Shaping a minibinder against a Strongyloidea NAD(P)-binding protein

The target is an NAD(P)-binding protein from Strongyloidea nematodes, or possibly one domain of it. The site combines an exposed strand edge, a largely nonpolar helix face and a patch rich in aromatic side chains.

Target sequence: MDINLRSVIQLVRLCRPHLIRSKGEIVNISSINALNFGFKQVPYYAISKAGLDQFTRALAIDLIGFGVRVNGVSPGIVETDFMDSVQMPPFFQVYKFYGSQPNAAPYGSNASAADIANIIAFLADRSASSVIVGQMIVADGGTSLIMGAYTFDFEKVKSA

Starting binder, 63 residues: PSEEEEMKEYEREMALETLKELKKIQEKRFKDLKEPKLIVVLFPYNYAIIIPLGGKVEMKIGN

Computed backbone of the complex, before any changes:
Amino acid sequence: MDINLRSVIQLVRLCRPHLIRSKGEIVNISSINALNFGFKQVPYYAISKAGLDQFTRALAIDLIGFGVRVNGVSPGIVETDFMDSVQMPPFFQVYKFYGSQPNAAPYGSNASAADIANIIAFLADRSASSVIVGQMIVADGGTSLIMGAYTFDFEKVKSA
Amino acid sequence: PSEEEEMKEYEREMALETLKELKKIQEKRFKDLKEPKLIVVLFPYNYAIIIPLGGKVEMKIGN
């Protein structure tokens, strides 16, 4: 994890003069796992996302004085062609299940890659999003608002 | 493979699919840019995509 963050920091440092010259954009693809929604099975994923979020916030303040914006999106579950495979790993069966559950996916489905790409484009389009600086936009269809406490089977708990 | 390794593969696949969709959007939304602008998209696990808006879309996987 530490070496991964160093590689991202070095990449941004190399891009810095080009970003400044072009008045460019940085978009961080994070996750609601960086916030208050998580699976105990992937703690290091959660740490890496949270670390990247704080890095992008520091970058946002550093670079805005040079006319470069830094923002991000925090998706929930994003369905991919990988998840449609009949050989989908068992861990990701949980993701597809959650997308089918009204109390886990209030929007009614998981996001698509196209949904995320549209948000990246919006954040990168200064004519549309000019005053959005240093923000991680949650794009999870409402999933993170449901609170982790609802991952319990409330009826089983009541009947215990 | 651990769930962390499965998550790495998922993130790689999501990044590829997202880039495919972003290329379509760029050709429509940013076609009239007079000068290219640099976009750096950060994904977890050392994926970064460097995109000149209004120009070629370049994808870098890994470092």

The binder lays a long helix across the site and pairs its first strand, residues 38 to 43, with target residues E25 to I29. All structures and changes in binding here come from computation, not measurement. Each mutant is made from, and compared with, the best design so far, called the reference.

Q: N46, on the binder's second strand, hydrogen-bonds to target N4. Does N46I reduce affinity?

A: No, predicted affinity rises greatly, and this mutant becomes the reference. The isoleucine has no steady partner, but binder Y45 shifts from target Y45 to target N4, binder Y47 reaches target L11, and binder L42 meets target N28. The benefit may lie in how these neighbours settle.

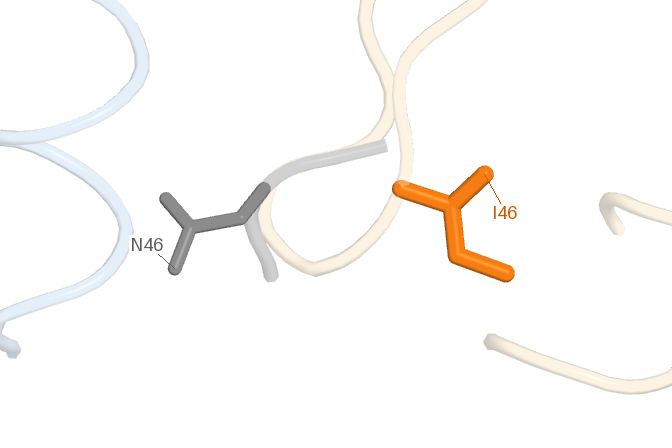
N46I, with the old side chain gray and the new one orange; target residues, blue in close-ups, are too distant to be drawn here. In every panel, a dashed line is a polar contact in that particular model; the text follows the consensus of the predictions, so the two can differ.

Q: Binder V41, on the pairing strand, rests against target I29 and I120. What consequence does V41E have for binding?

A: Modelled binding becomes much weaker. The glutamate only grazes target V27 and I29. A charge is probably costly here, since these nonpolar side chains cannot replace the water it must shed.

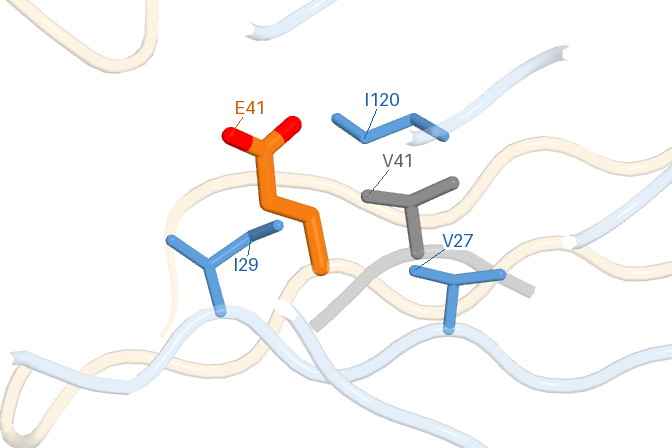
V41E beside target V27, I29 and I120.

Q: Binder I49, on the second strand, just brushes target C15. Which way does I49H shift affinity?

A: Downward; predicted affinity drops. Histidine makes no lasting contact, and target L11 trades binder Y47 for binder A48 and I61. A more polar residue may disturb how this strand sits.

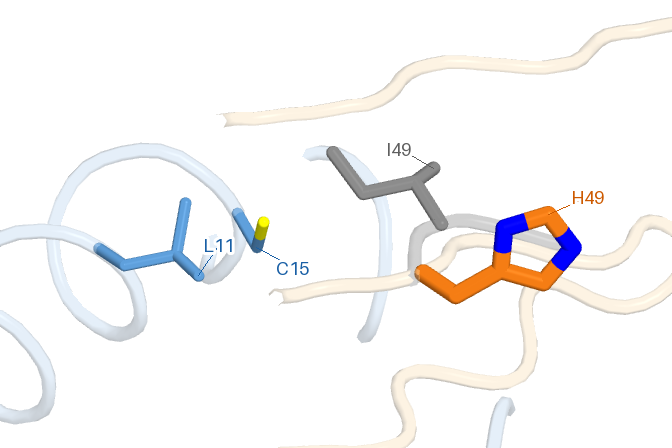
I49H with target L11 and C15.

Q: T18, midway along the binder helix, touches target I116 and A117. Does T18M reduce affinity?

A: Yes, computed affinity decreases. Methionine keeps only target I116, and binder Y47 leaves target L11. The longer side chain may fit poorly where the two helices meet.

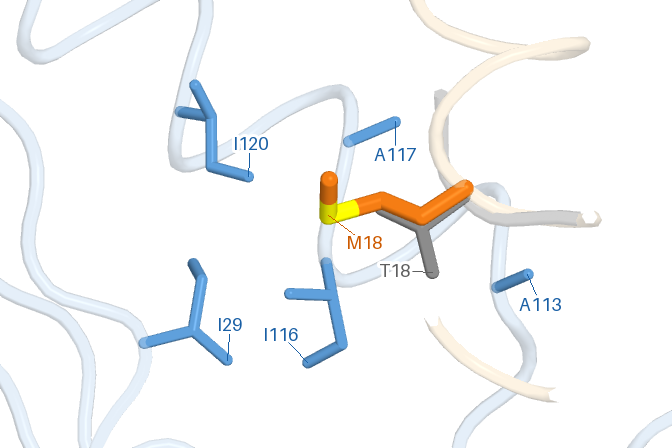
T18M among target A113, I116, A117 and I120.

Q: Binder V40 lies against target C15 and L19, while its backbone bonds to target E25 and V27. What does V40W do to binding?

A: Binding is predicted to weaken. Tryptophan keeps those contacts and adds target L11 and I26, but binder L38 loses its hydrogen bond to target S22 and binder I39 leaves target E25. The large ring seems to gain its contacts at its neighbours' expense.

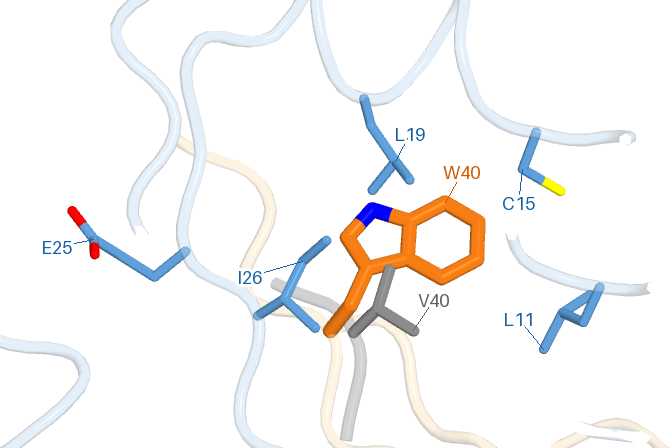
V40W with target L11, C15, L19 and I26.

Q: R29, late in the binder helix, touches target A121 and forms a salt bridge with target D125. In which direction does R29E move affinity?

A: Sharply downward, by prediction. Glutamate finds no stable partner, and the salt bridge from binder K37 to target E25 also goes. Reversing the charge likely turns attraction to target D125 into repulsion.

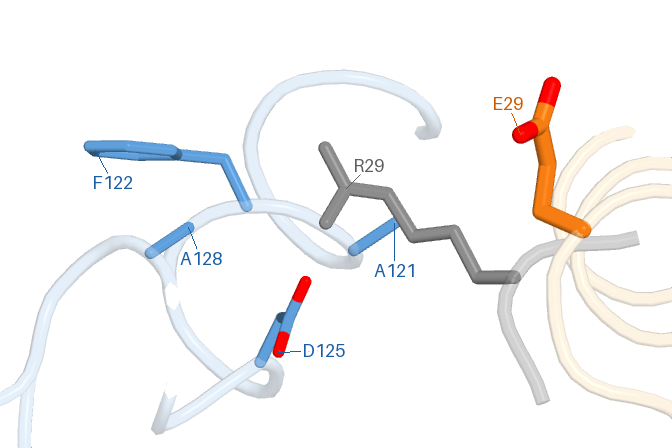
R29E near target A121, F122 and D125.

Q: Binder L38 begins the pairing strand, nestled against target H18 and L19, with backbone bonds to target S22 and E25. Does L38R reduce affinity?

A: Yes, predicted affinity falls steeply. Arginine touches target S22 and keeps the backbone bond to target E25, but gives up target H18 and L19. Leucine's nonpolar packing probably anchors this end of the strand.

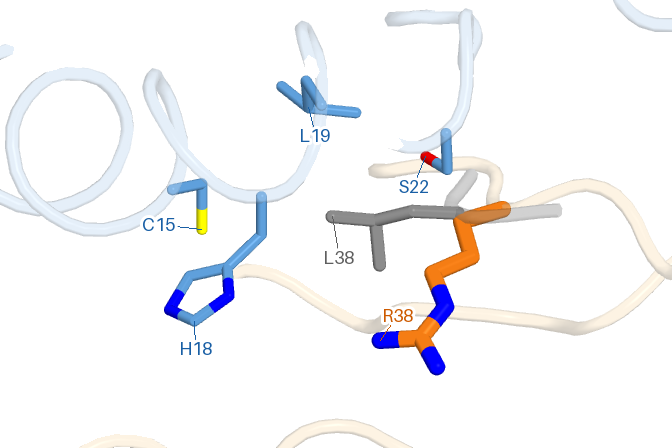
L38R with target H18, L19 and S22.

Q: L22, on the binder helix, sits against target A117, I120 and A121. What consequence does L22R have?

A: Computed binding becomes far weaker. Of those partners, arginine retains only I120. The patch appears to want a compact hydrocarbon and offers a charge no compensation.

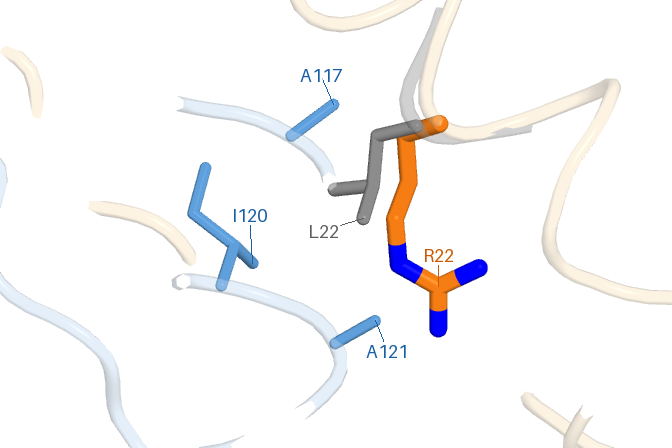
L22R facing target A117, I120 and A121.

Q: P44, in the loop after the binder's pairing strand, contacts target K49 and L52. Which way does P44N shift affinity?

A: Upward; predicted affinity rises, and P44N joins N46I in the reference. Asparagine lets go of target L52 but hydrogen-bonds to target S48 and K49. Its amide likely satisfies polar groups that proline's ring could not.

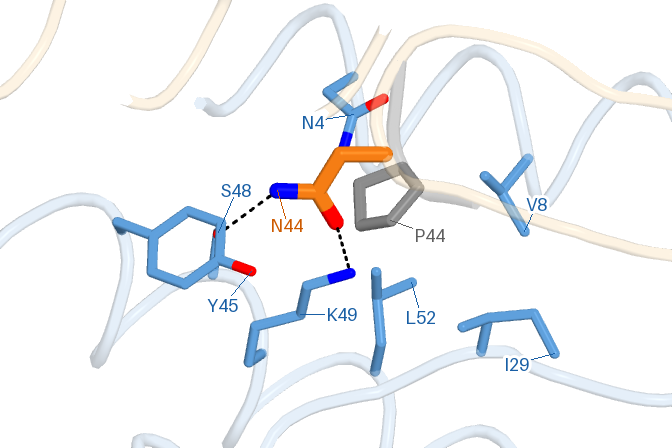
P44N with target S48, K49 and L52.

Q: Along the binder helix, E3 touches target Q41 and F91; E6, target P89, F91 and F92; T18, target I116 and A117; and E21, target A113 and A114. Does E3I/E6L/T18V/E21F reduce affinity?

A: Yes, modelled affinity decreases greatly. Binder I3 adds target V42 and binder V18 adds target A113, while binder L6 loses target F91 and binder F21 keeps the same partners. Binder N44 also loses its hydrogen bond to target K49. These modest changes do not explain so large a fall, and no single replacement can be blamed.

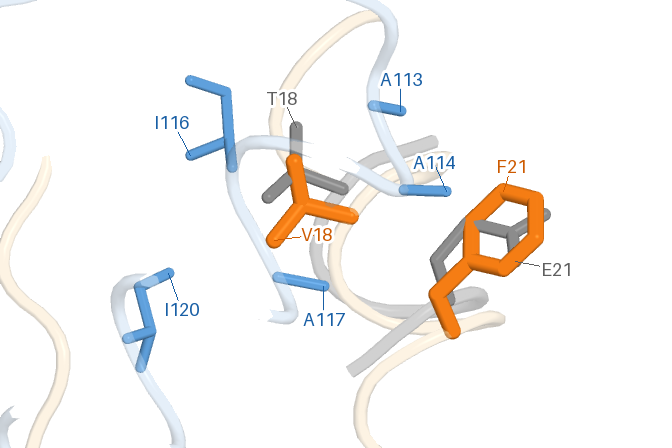
T18V and E21F with target A113, A114, I116 and A117.

Q: Binder M7 meets target V42, Y45, F91 and F92, and binder T18 meets target I116 and A117. On the pairing strand, L42 touches target I26 and N28, with backbone bonds to target V27 and I29, and F43 touches target I29. What does M7L/T18I/L42M/F43Y do to binding?

A: Binding is predicted to become much weaker. Binder L7 loses target F91 and binder I18 gains target A113. Binder M42 and Y43 hardly reach the target, and the backbone bonds at position 42 disappear. Loosened strand pairing is a plausible cause, though the replacement responsible is not isolated.

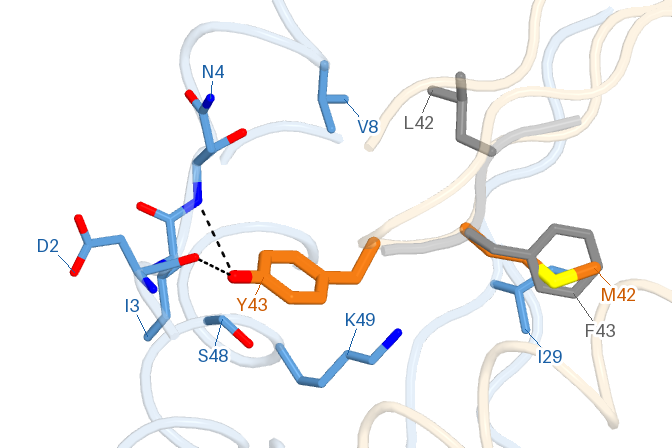
L42M and F43Y near target V8, I29 and K49.

Q: Binder V40 still rests on target C15 and L19. In which direction does V40A move affinity?

A: Downward; computed affinity drops. Alanine preserves the backbone pairing but loses both side-chain contacts. Since tryptophan also fares worse, the position seems to suit a medium-sized side chain, perhaps helped by valine's preference for strands.

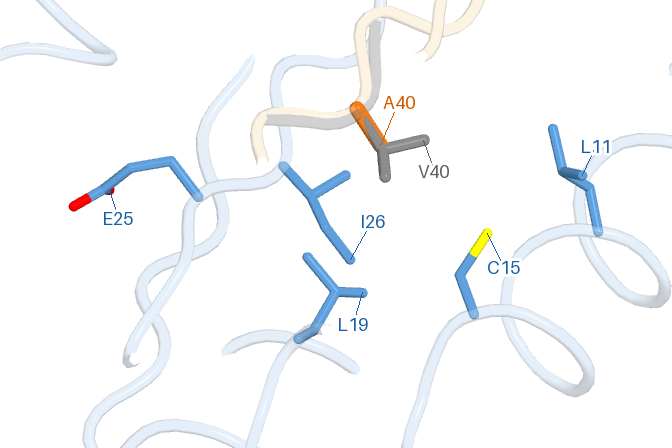
V40A with target C15, L19 and I26.

Q: Binder E6 lies against target P89, F91 and F92. Does E6L alone reduce affinity?

A: No, predicted affinity is about steady, and the reference stays. Leucine touches target P89 and F92, and binder Y10 picks up target T80. Glutamate's carbon chain may already supply the packing this spot needs.

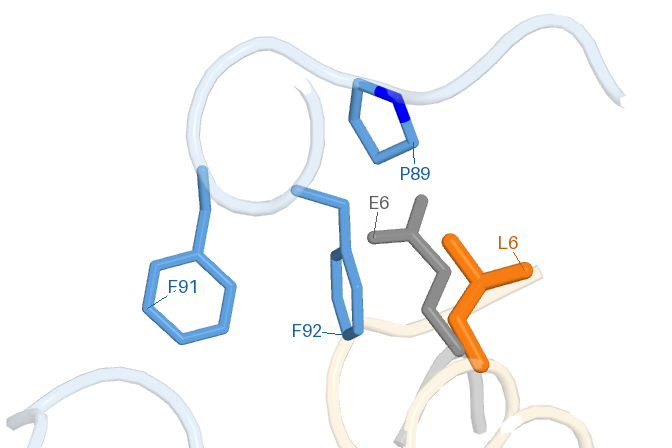
E6L beside target P89, F91 and F92.

Q: Binder E3 contacts target Q41 and F91, binder E6 contacts target P89, F91 and F92, and Q26 on the same helix skims target A121 and A124. Binder L42 rests on target I26 and N28. What consequence does E3Y/E6L/Q26L/L42S have?

A: Modelled binding becomes stronger, and all four replacements enter the reference. Binder Y3 and L6 keep their predecessors' partners, and binder L26 settles onto target A121. Binder S42 maintains the strand pairing, touches target V8 and hydrogen-bonds to target N28. The new bond and firmer packing may both help, but only E6L has been tested alone, with little effect.

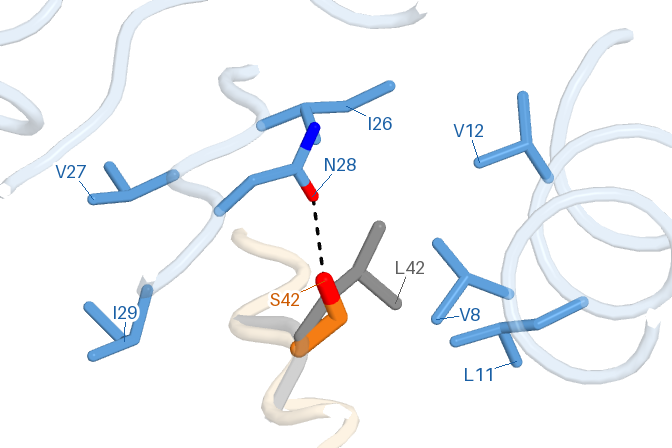
L42S with target V8, V27, N28 and I29.

Q: Binder E4 touches target V42 and hydrogen-bonds to the backbone of target Y44 and Y45, while binder M7 touches target V42 and Y45. Binder R29 pairs with target D125, and binder N44 bonds to target S48 and touches target N4 and K49. Which way does E4V/M7W/R29H/N44Q shift affinity?

A: Neither way; predicted affinity is about unchanged, and the reference stays. Binder V4 loses the backbone bonds, and binder H29 holds target D125 by a hydrogen bond in place of the salt bridge. Binder W7 adds target F39 and Y95. Binder Q44 bonds to target S48 and K49, while binder E11 loses its salt bridge to that lysine. Gains and losses may cancel.

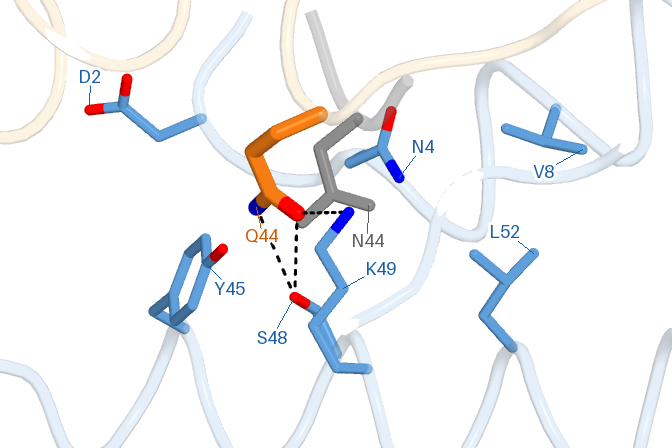
N44Q with target N4, Y45, S48 and K49.

Q: Binder S42 touches target V8 and hydrogen-bonds to target N28. Does S42N reduce affinity?

A: No, computed affinity holds roughly level, so serine is retained. Asparagine keeps both interactions and the strand pairing, suggesting that either small polar side chain can serve.

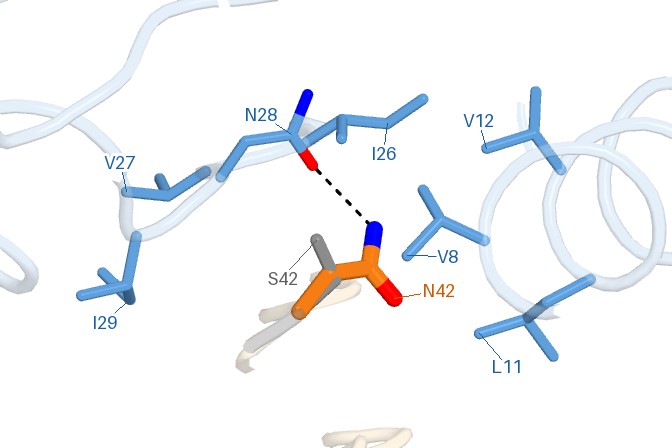
S42N with target V8, V27, N28 and I29.

The best design overall is E3Y/E6L/Q26L/L42S/P44N/N46I, predicted to bind far better than the starting binder.

Final sequence: PSYEELMKEYEREMALETLKELKKILEKRFKDLKEPKLIVVSFNYIYAIIIPLGGKVEMKIGN

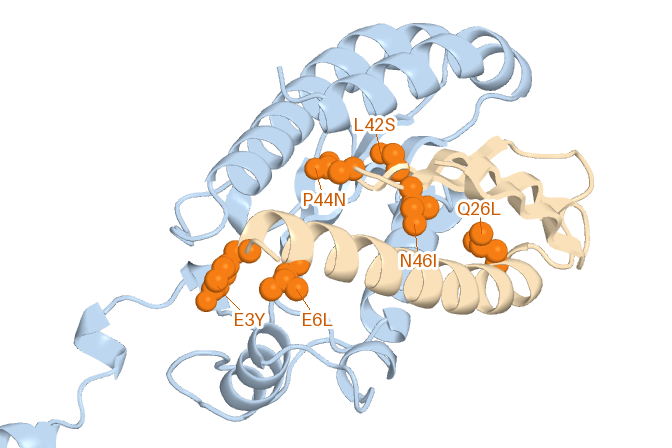
The final complex, with the target pale blue, the binder pale orange and side chains that differ from the start as orange spheres.

The predictions favor a binder whose strand stays paired with target E25 to I29, carrying leucine at binder position 38 and valines at 40 and 41. Further along, they favor polar groups: serine or asparagine at 42 can reach target N28, and an amide at 44 can reach target S48. Isoleucine is preferred to asparagine at 46, apparently for indirect reasons.

On the binder helix, they favor threonine over methionine at 18, leucine at 22 against the target's nonpolar face, and a partner for target D125, such as arginine, at 29. Position 6 accepts glutamate or leucine, while tyrosine at 3 and leucine at 26 have support only as part of a group. The predictions argue against charged residues at 22, 38 and 41, an acid at 29, histidine at 49, and a very large or very small side chain at 40.